Designing a minibinder against a DPANN ferredoxin

How does a protein grip a surface made largely of alanines, prolines and cysteines? Such residues offer few handles for charge pairing and leave much of the backbone within reach. That is the problem at this site on a ferredoxin from the DPANN group, which an 84-residue minibinder approaches with its first and third helices.

Target sequence: MTIKIQHDRPNCIGCAACAAVAPEFWSMHEDGKSDLKNAKPAANGGTELEIEEKDFELNKSAAEACPVNVIRVFKNGEKIV

Starting binder sequence: SERARLRLDIVYFKEFARAIRRLMRKAGLEDDPDYVEELEEIESMIDEVEETFDETPVRVIRRRERRLRRRLVRLMRRVKRRLQ

The two are predicted to dock like this:
Amino acid sequence: MTIKIQHDRPNCIGCAACAAVAPEFWSMHEDGKSDLKNAKPAANGGTELEIEEKDFELNKSAAEACPVNVIRVFKNGEKIV
Amino acid sequence: SERARLRLDIVYFKEFARAIRRLMRKAGLEDDPDYVEELEEIESMIDEVEETFDETPVRVIRRRERRLRRRLVRLMRRVKRRLQ
């Protein structure tokens, strides 16, 4: 089972909801946007990270809390949120 | 440290609450008593955690922050549903 997070960082507005929900995965950068910890660069200026199944619900909640919907979570290639 | 992380969470909770209030305005909910009352209770809880932080055991702070986090997420989800 493959679970992937994609973060459209360029469009992040810095509301800190993801860092409040999942501080082990998300932090706020000094430029005012959030960072997905240990993520790799993606082609569009965003980032992505493969996570374990046990961390799926936590990061789904982080994505759901984002007011601008720049966090996406995929399960076996299917976008869940 | 855990205490340092928990103190940082307070900053994030404040920003999260502000984001909820901004989205409530966009959704026409800024005068809806059910939404306003819940947000104000959350904001009061955040302030209490901050004001008593240095006097409060870590296990108690952690419990209060779990409660705050759950309520913040639930309220944001409610507000986002009204925009759809």

Every structure and outcome described here is computed, and nothing said about binding has been measured. Each variant adds one mutation to the incumbent, the best design so far, and is compared with it. Mutations are always in the binder.

1. Q: What happens when R77K exchanges one positive side chain for another in helix 3? A: Predicted affinity is higher, and the variant becomes the incumbent. Like the arginine before it, the lysine lies against the target's E64 and forms a salt bridge with it. Both suit an acidic partner, and the unchanged contacts do not explain the gain.

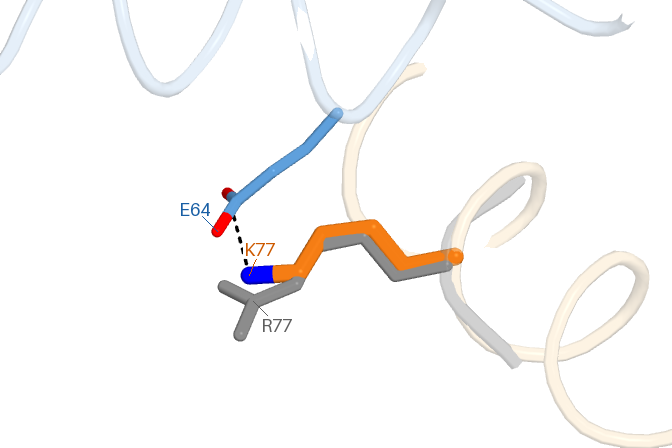
R77K beside the target's E64, with the old side chain in gray, the new one in orange and target residues in blue. These views use one predicted model apiece and draw its polar contacts as dashes; the description keeps to bonds found in a majority of the models.

2. Q: How does F13S, a small polar residue in place of a ring in helix 1, fare? A: Predicted affinity is far lower, so F13 stays. The phenylalanine covers the target's A20, whereas the serine variant cannot be placed reliably on the target. An exposed methyl group probably needs more nonpolar cover than serine can give.

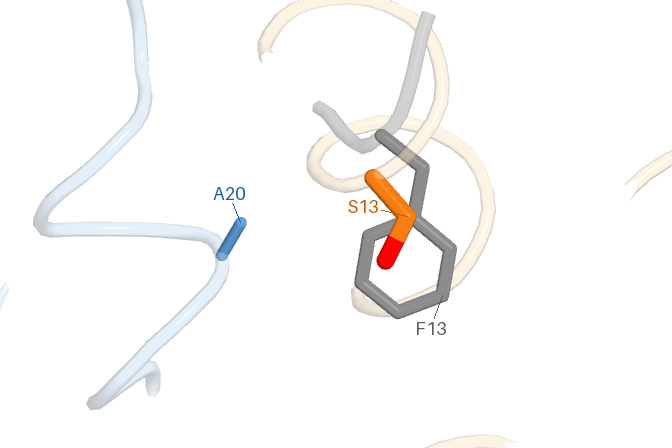
F13S shown with the target's A20.

3. Q: What does F16M do by replacing another helix 1 ring with a flexible chain? A: It raises predicted affinity and is carried forward. F16 touches the target's A17, A20 and A65; M16 touches A16 and A17, and its backbone hydrogen-bonds to the backbone of the target's C15. Elsewhere, the binder's M76 trades the target's A65 for C15, K80 gains contact with C66, and R69 leaves V21. The slimmer side chain may let the binder settle closer to the loop carrying C15.

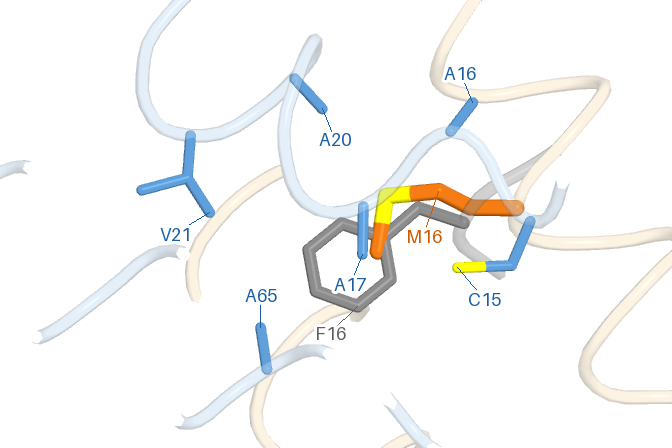
F16M among the target's C15, A16, A17, A20, V21 and A65.

4. Q: What follows from R5L, near the beginning of helix 1? A: The variant has lower predicted affinity and is set aside. The arginine rests against the target's P23, while the leucine makes no lasting contact with the target. Although leucine could suit a proline ring chemically, it may be too short to reach this one.

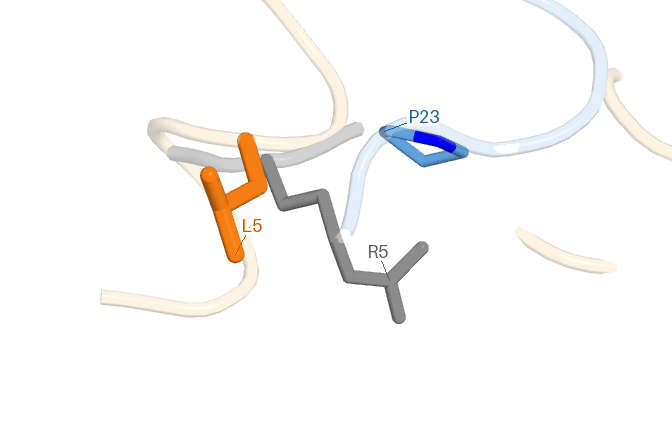
R5L shown with the target's P23.

5. Q: And E15V, which turns an acid in helix 1 into a small hydrophobic residue? A: Predicted affinity falls sharply, and the incumbent stands. The glutamate only grazes the target's G14, C15 and A16. Valine does pack against A16, but the binder's Y12 and M16 both lose that residue, and the backbone hydrogen bond from M16 to the target's C15 disappears. A side chain that branches so near the backbone may disturb how the helix sits.

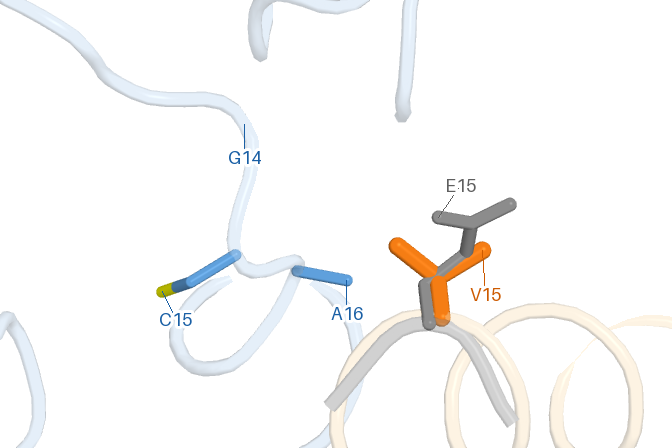
E15V beside the target's G14, C15 and A16.

6. Q: How does the design respond to L23F, a larger hydrophobic residue further along helix 1? A: With much lower predicted affinity, so leucine is retained. L23 lies against the target's P67. Phenylalanine keeps that contact and adds the target's I13, but the binder's M16 comes away from A16. The ring may be propping the helix off the surface, gaining one contact at the expense of another.

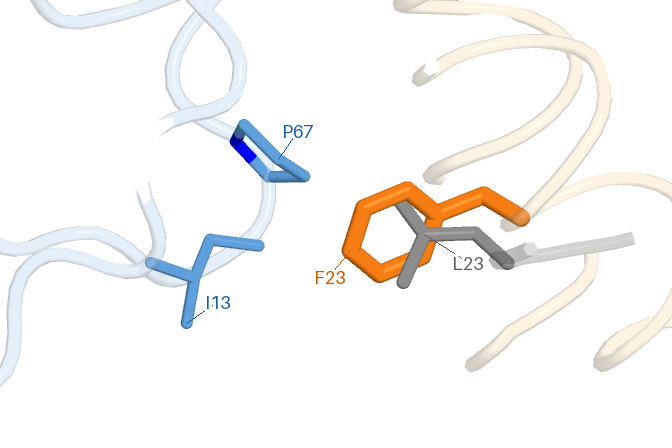
L23F with the target's I13 and P67.

7. Q: What is the effect of V73S in helix 3? A: Predicted affinity is far lower, and the mutation is dropped. The valine only brushes the target's V21 and A65, yet with serine the prediction finds no dependable binding arrangement. Even a light contact may matter if it fills nonpolar space between the proteins or helps position the binder's helices.

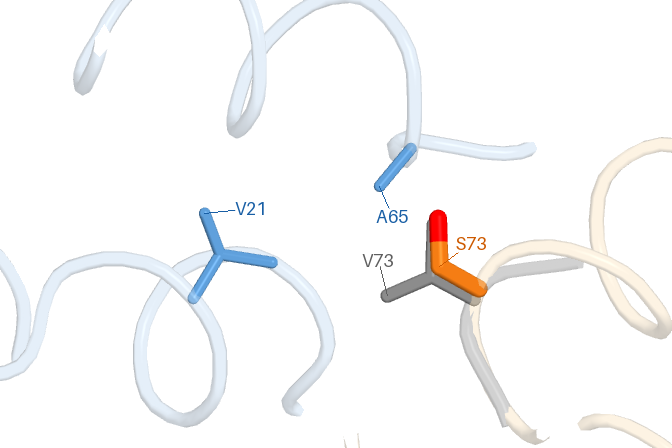
V73S, laid onto the earlier design's pose, with the target's V21 and A65.

8. Q: What if L23E puts a negative charge in helix 1? A: The result is a large drop in predicted affinity, and the incumbent is unchanged. Leucine's contact with the target's P67 gives way to a complex whose arrangement is uncertain. A carboxylate beside a proline ring would probably give up water without finding a partner.

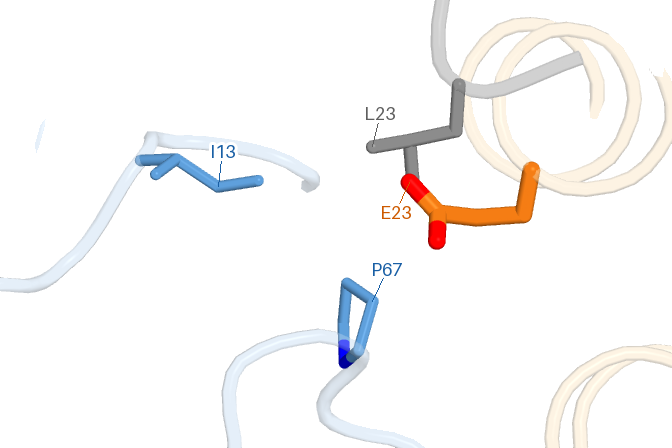
L23E near the target's I13 and P67.

9. Q: Where does R22D, a charge reversal in helix 1, leave the design? A: Its predicted affinity is lower, so R22 remains. The arginine just skims the target's I13, and the aspartate has no consistent target contact. So light a touch explains little, though arginine's length, its charge or its greater preference for helices could contribute.

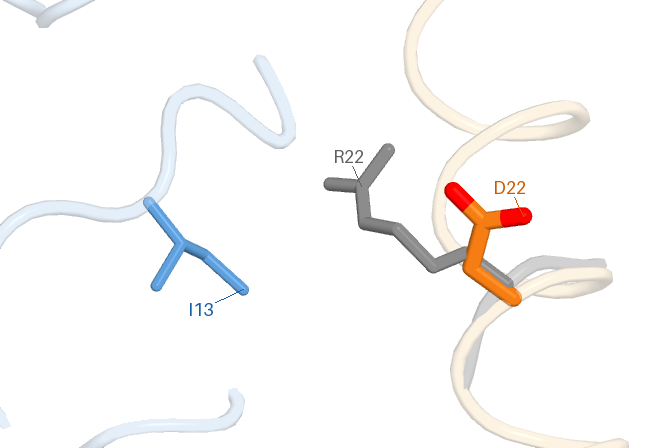
R22D shown with the target's I13.

10. Q: What comes of V73T, which swaps a methyl group for a hydroxyl in helix 3? A: Predicted affinity is much lower, and valine stays. Threonine sits more firmly against the target's V21, while the binder's R69 regains V21 and M76 regains A65. In helix 1, however, Y12 and M16 lose the target's A16, and M16 loses its hydrogen bond to C15. The binder seems to tip toward helix 3. Together with serine, this suggests that a hydroxyl is unwelcome at position 73.

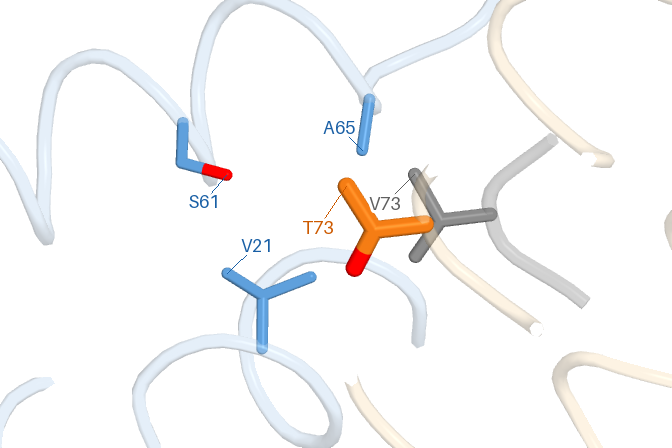
V73T with the target's V21, S61 and A65.

11. Q: How does K77S, a short neutral residue in helix 3, compare with the incumbent? A: It is far lower in predicted affinity and is not kept. Lysine both packs against the target's E64 and pairs with its charge. Serine holds no regular contact with the target, presumably because it has neither the reach nor the positive charge.

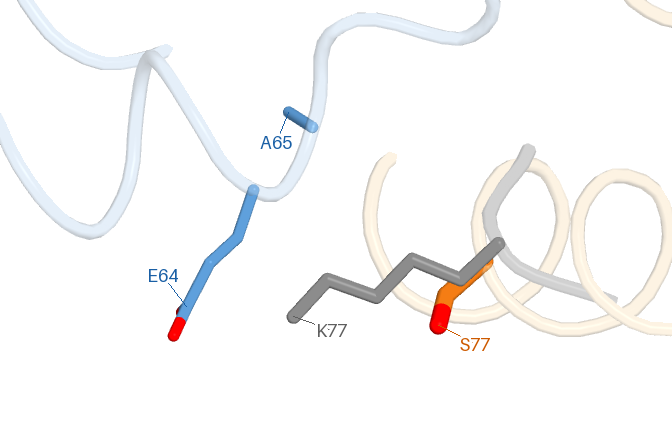
K77S beside the target's E64 and A65.

12. Q: What does the helix 1 mutation F13M bring? A: A steep fall in predicted affinity, which leaves F13 in place. Methionine fails to maintain phenylalanine's contact with the target's A20 and finds no other stable partner there. Since serine also does poorly, the position appears to need the breadth or rigidity of a ring as well as nonpolar character.

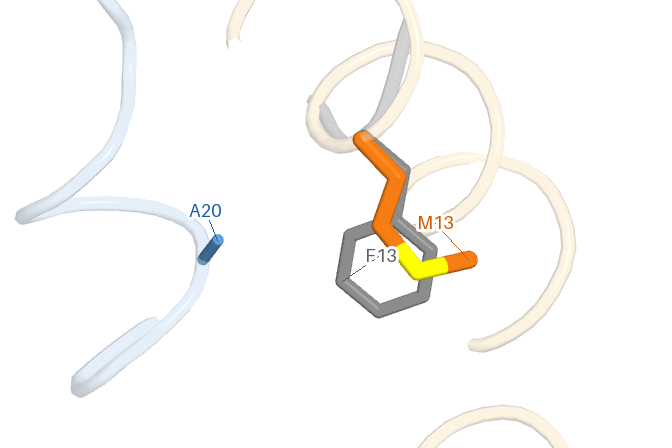
F13M shown with the target's A20.

13. Q: What happens with K77Y, an aromatic residue in helix 3? A: Predicted affinity is far below the incumbent's, so lysine is retained. The incumbent has a salt bridge to the target's E64, whereas this variant has no trustworthy pose. Tyrosine and serine differ greatly in size but are both neutral, which points to positive charge as the likely requirement.

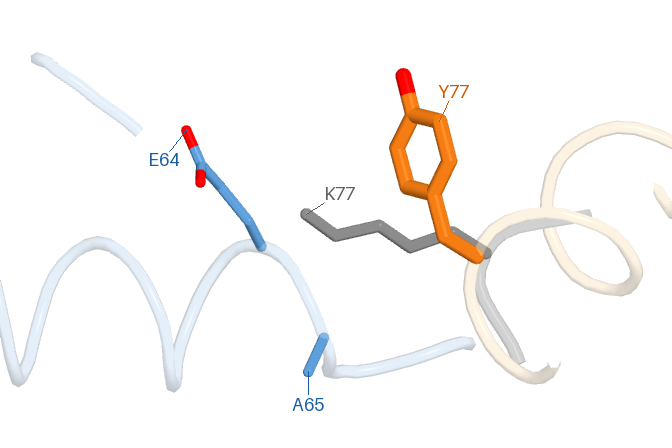
K77Y beside the target's E64 and A65.

14. Q: How does L23Y, a ring bearing a hydroxyl, fare in helix 1? A: The variant is discarded, with much lower predicted affinity. Tyrosine adds the target's I13 to leucine's contact with P67, and the binder's R69 picks up V21. Meanwhile Y12 and M16 lose the target's A16, and the backbone hydrogen bond between M16 and the target's C15 breaks. As with phenylalanine, bulk here seems to displace the neighboring stretch of helix.

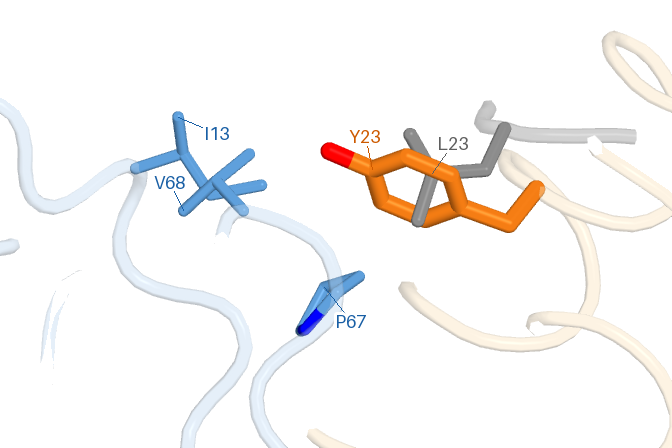
L23Y with the target's I13, P67 and V68.

15. Q: And L23K, a flexible, positively charged chain at the same position? A: Predicted affinity again drops heavily, and leucine stays. The model cannot settle on a placement for the lysine variant, so nothing dependable replaces the contact with the target's P67. With both charges and both rings doing badly, this spot appears to suit a medium-sized aliphatic side chain.

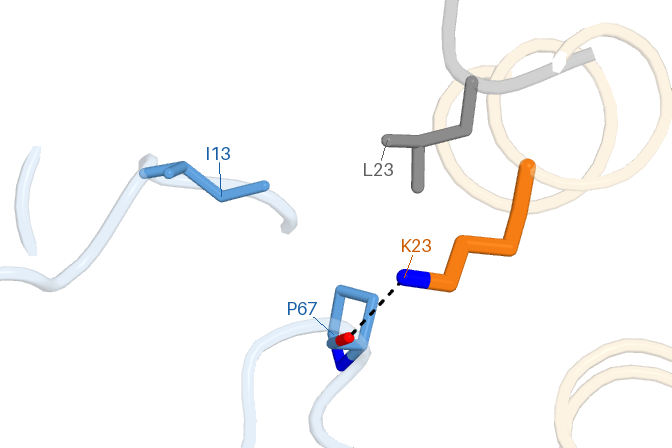
L23K near the target's I13 and P67.

16. Q: What is the effect of E15M, an uncharged, unbranched side chain in helix 1? A: Predicted affinity is higher, making this the new incumbent. Where glutamate only grazes the target's G14, C15 and A16, methionine packs against A16 and extends to the target's M28. Unlike valine, it costs no neighboring contacts. Its length and flexibility probably let it reach nonpolar surface without shifting the helix.

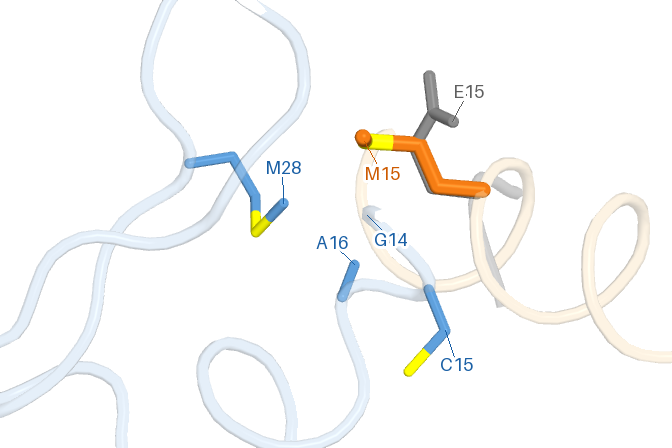
E15M among the target's G14, C15, A16 and M28.

17. Q: What if that position becomes arginine, through M15R? A: Predicted affinity is lower, and M15 is kept. Arginine still lies against the target's A16 but loses methionine's contact with M28. Length alone is apparently not enough, as a charged tip is a poorer match for the target's methionine than a nonpolar one.

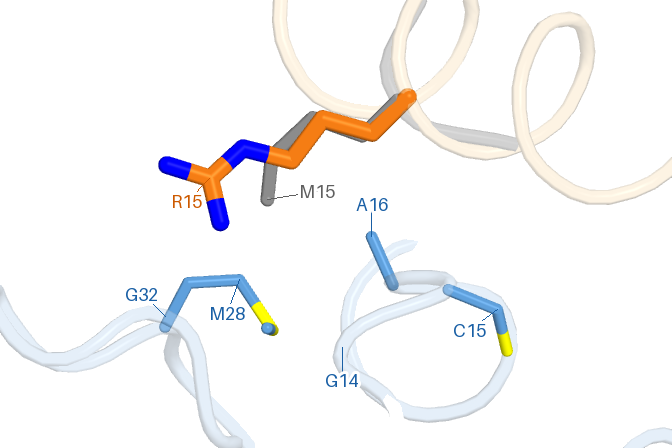
M15R among the target's G14, C15, A16, M28 and G32.

18. Q: What does Y12F do by removing a hydroxyl from helix 1? A: It lowers predicted affinity greatly, so tyrosine stays. Both rings pack against the target's A16, A19, A20 and M28, and these contacts do not account for the loss. In the starting design Y12 hydrogen-bonds to the backbone of the target's M28, hinting at a polar role for the hydroxyl, but that bond is not evident in the incumbent.

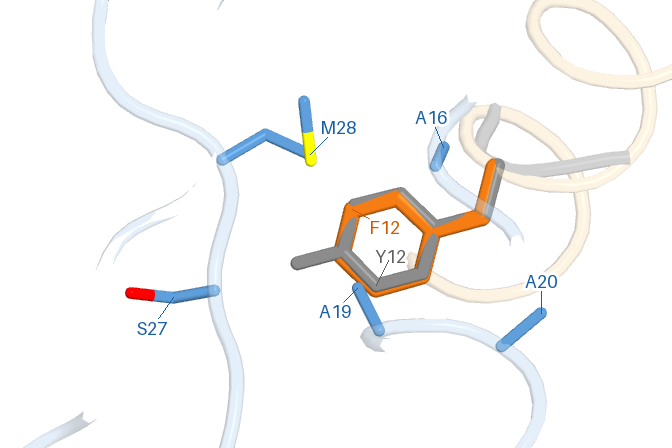
Y12F with the target's A16, A19, A20, S27 and M28.

19. Q: How does R22L, a hydrophobic residue in place of a charged one in helix 1, turn out? A: Predicted affinity is far lower, and the incumbent holds. Arginine's glancing contact with the target's I13 is lost, and leucine forms no persistent one of its own. The contacts leave the size of the drop unexplained. Leucine favors helices, so the loss of length or positive charge is the likelier cause shared with aspartate.

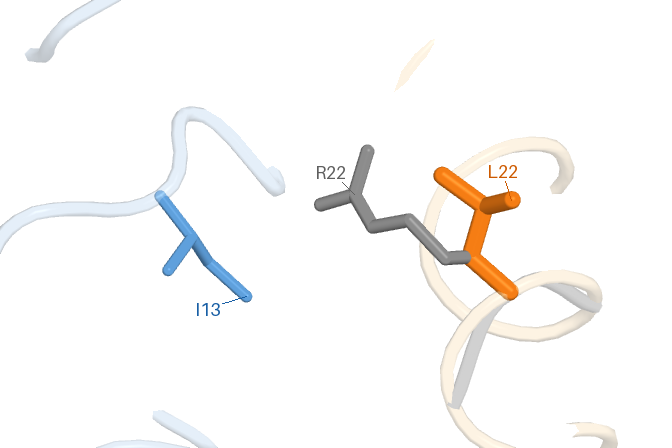
R22L shown with the target's I13.

The best design overall is the variant from trial 16, which carries E15M/F16M/R77K. Its predicted affinity is far higher than that of the starting design, and its interface is modelled with confidence.

Final binder sequence: SERARLRLDIVYFKMMARAIRRLMRKAGLEDDPDYVEELEEIESMIDEVEETFDETPVRVIRRRERRLRRRLVRLMKRVKRRLQ

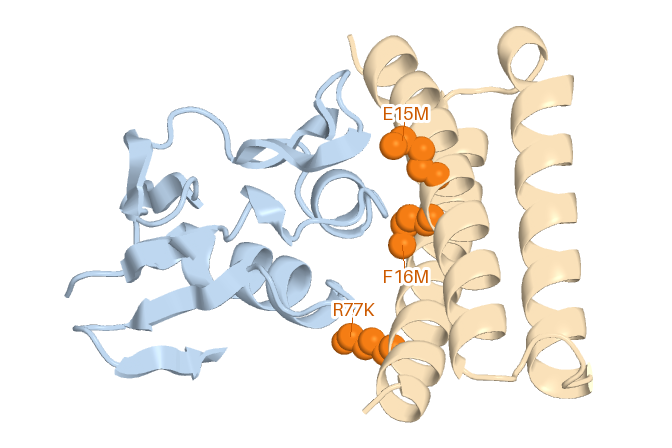
The whole final complex, with the target in pale blue, the binder in pale orange and the side chains that differ from the start as orange spheres.

What does this target want from a binder? The predictions favor close, mostly nonpolar cover from helix 1. That means tyrosine at binder position 12, over the target's A16, A19, A20 and M28, and phenylalanine at 13, over A20. Flexible methionines suit positions 15 and 16, the first reaching the target's M28 and the second covering A16 and A17 while its backbone bonds to C15. The binder's A19 also meets the target's C15, and leucine at 23 fits against I13 and P67 in the final model.

On helix 3, the predictions favor valine at 73 and a positive charge at 77, with lysine ahead of arginine. K77 still lies against the target's E64 in the final model, though without a clear salt bridge. Three unmutated positions complete the interface: M76 covers the target's C15 and P67, R69 hydrogen-bonds to the backbone of A20, and K80 hydrogen-bonds to N69 and the backbones of E64 and C66.

The predictions argue against rings or charges at binder position 23, hydroxyls at 73, neutral residues at 77 and valine at 15. They also favor leaving the Y12 hydroxyl, the F13 ring and the peripheral arginines at 5 and 22 in place. Above all, a new contact is a poor trade in these models whenever it comes with helix 1 losing its hold on the target's C15 or A16.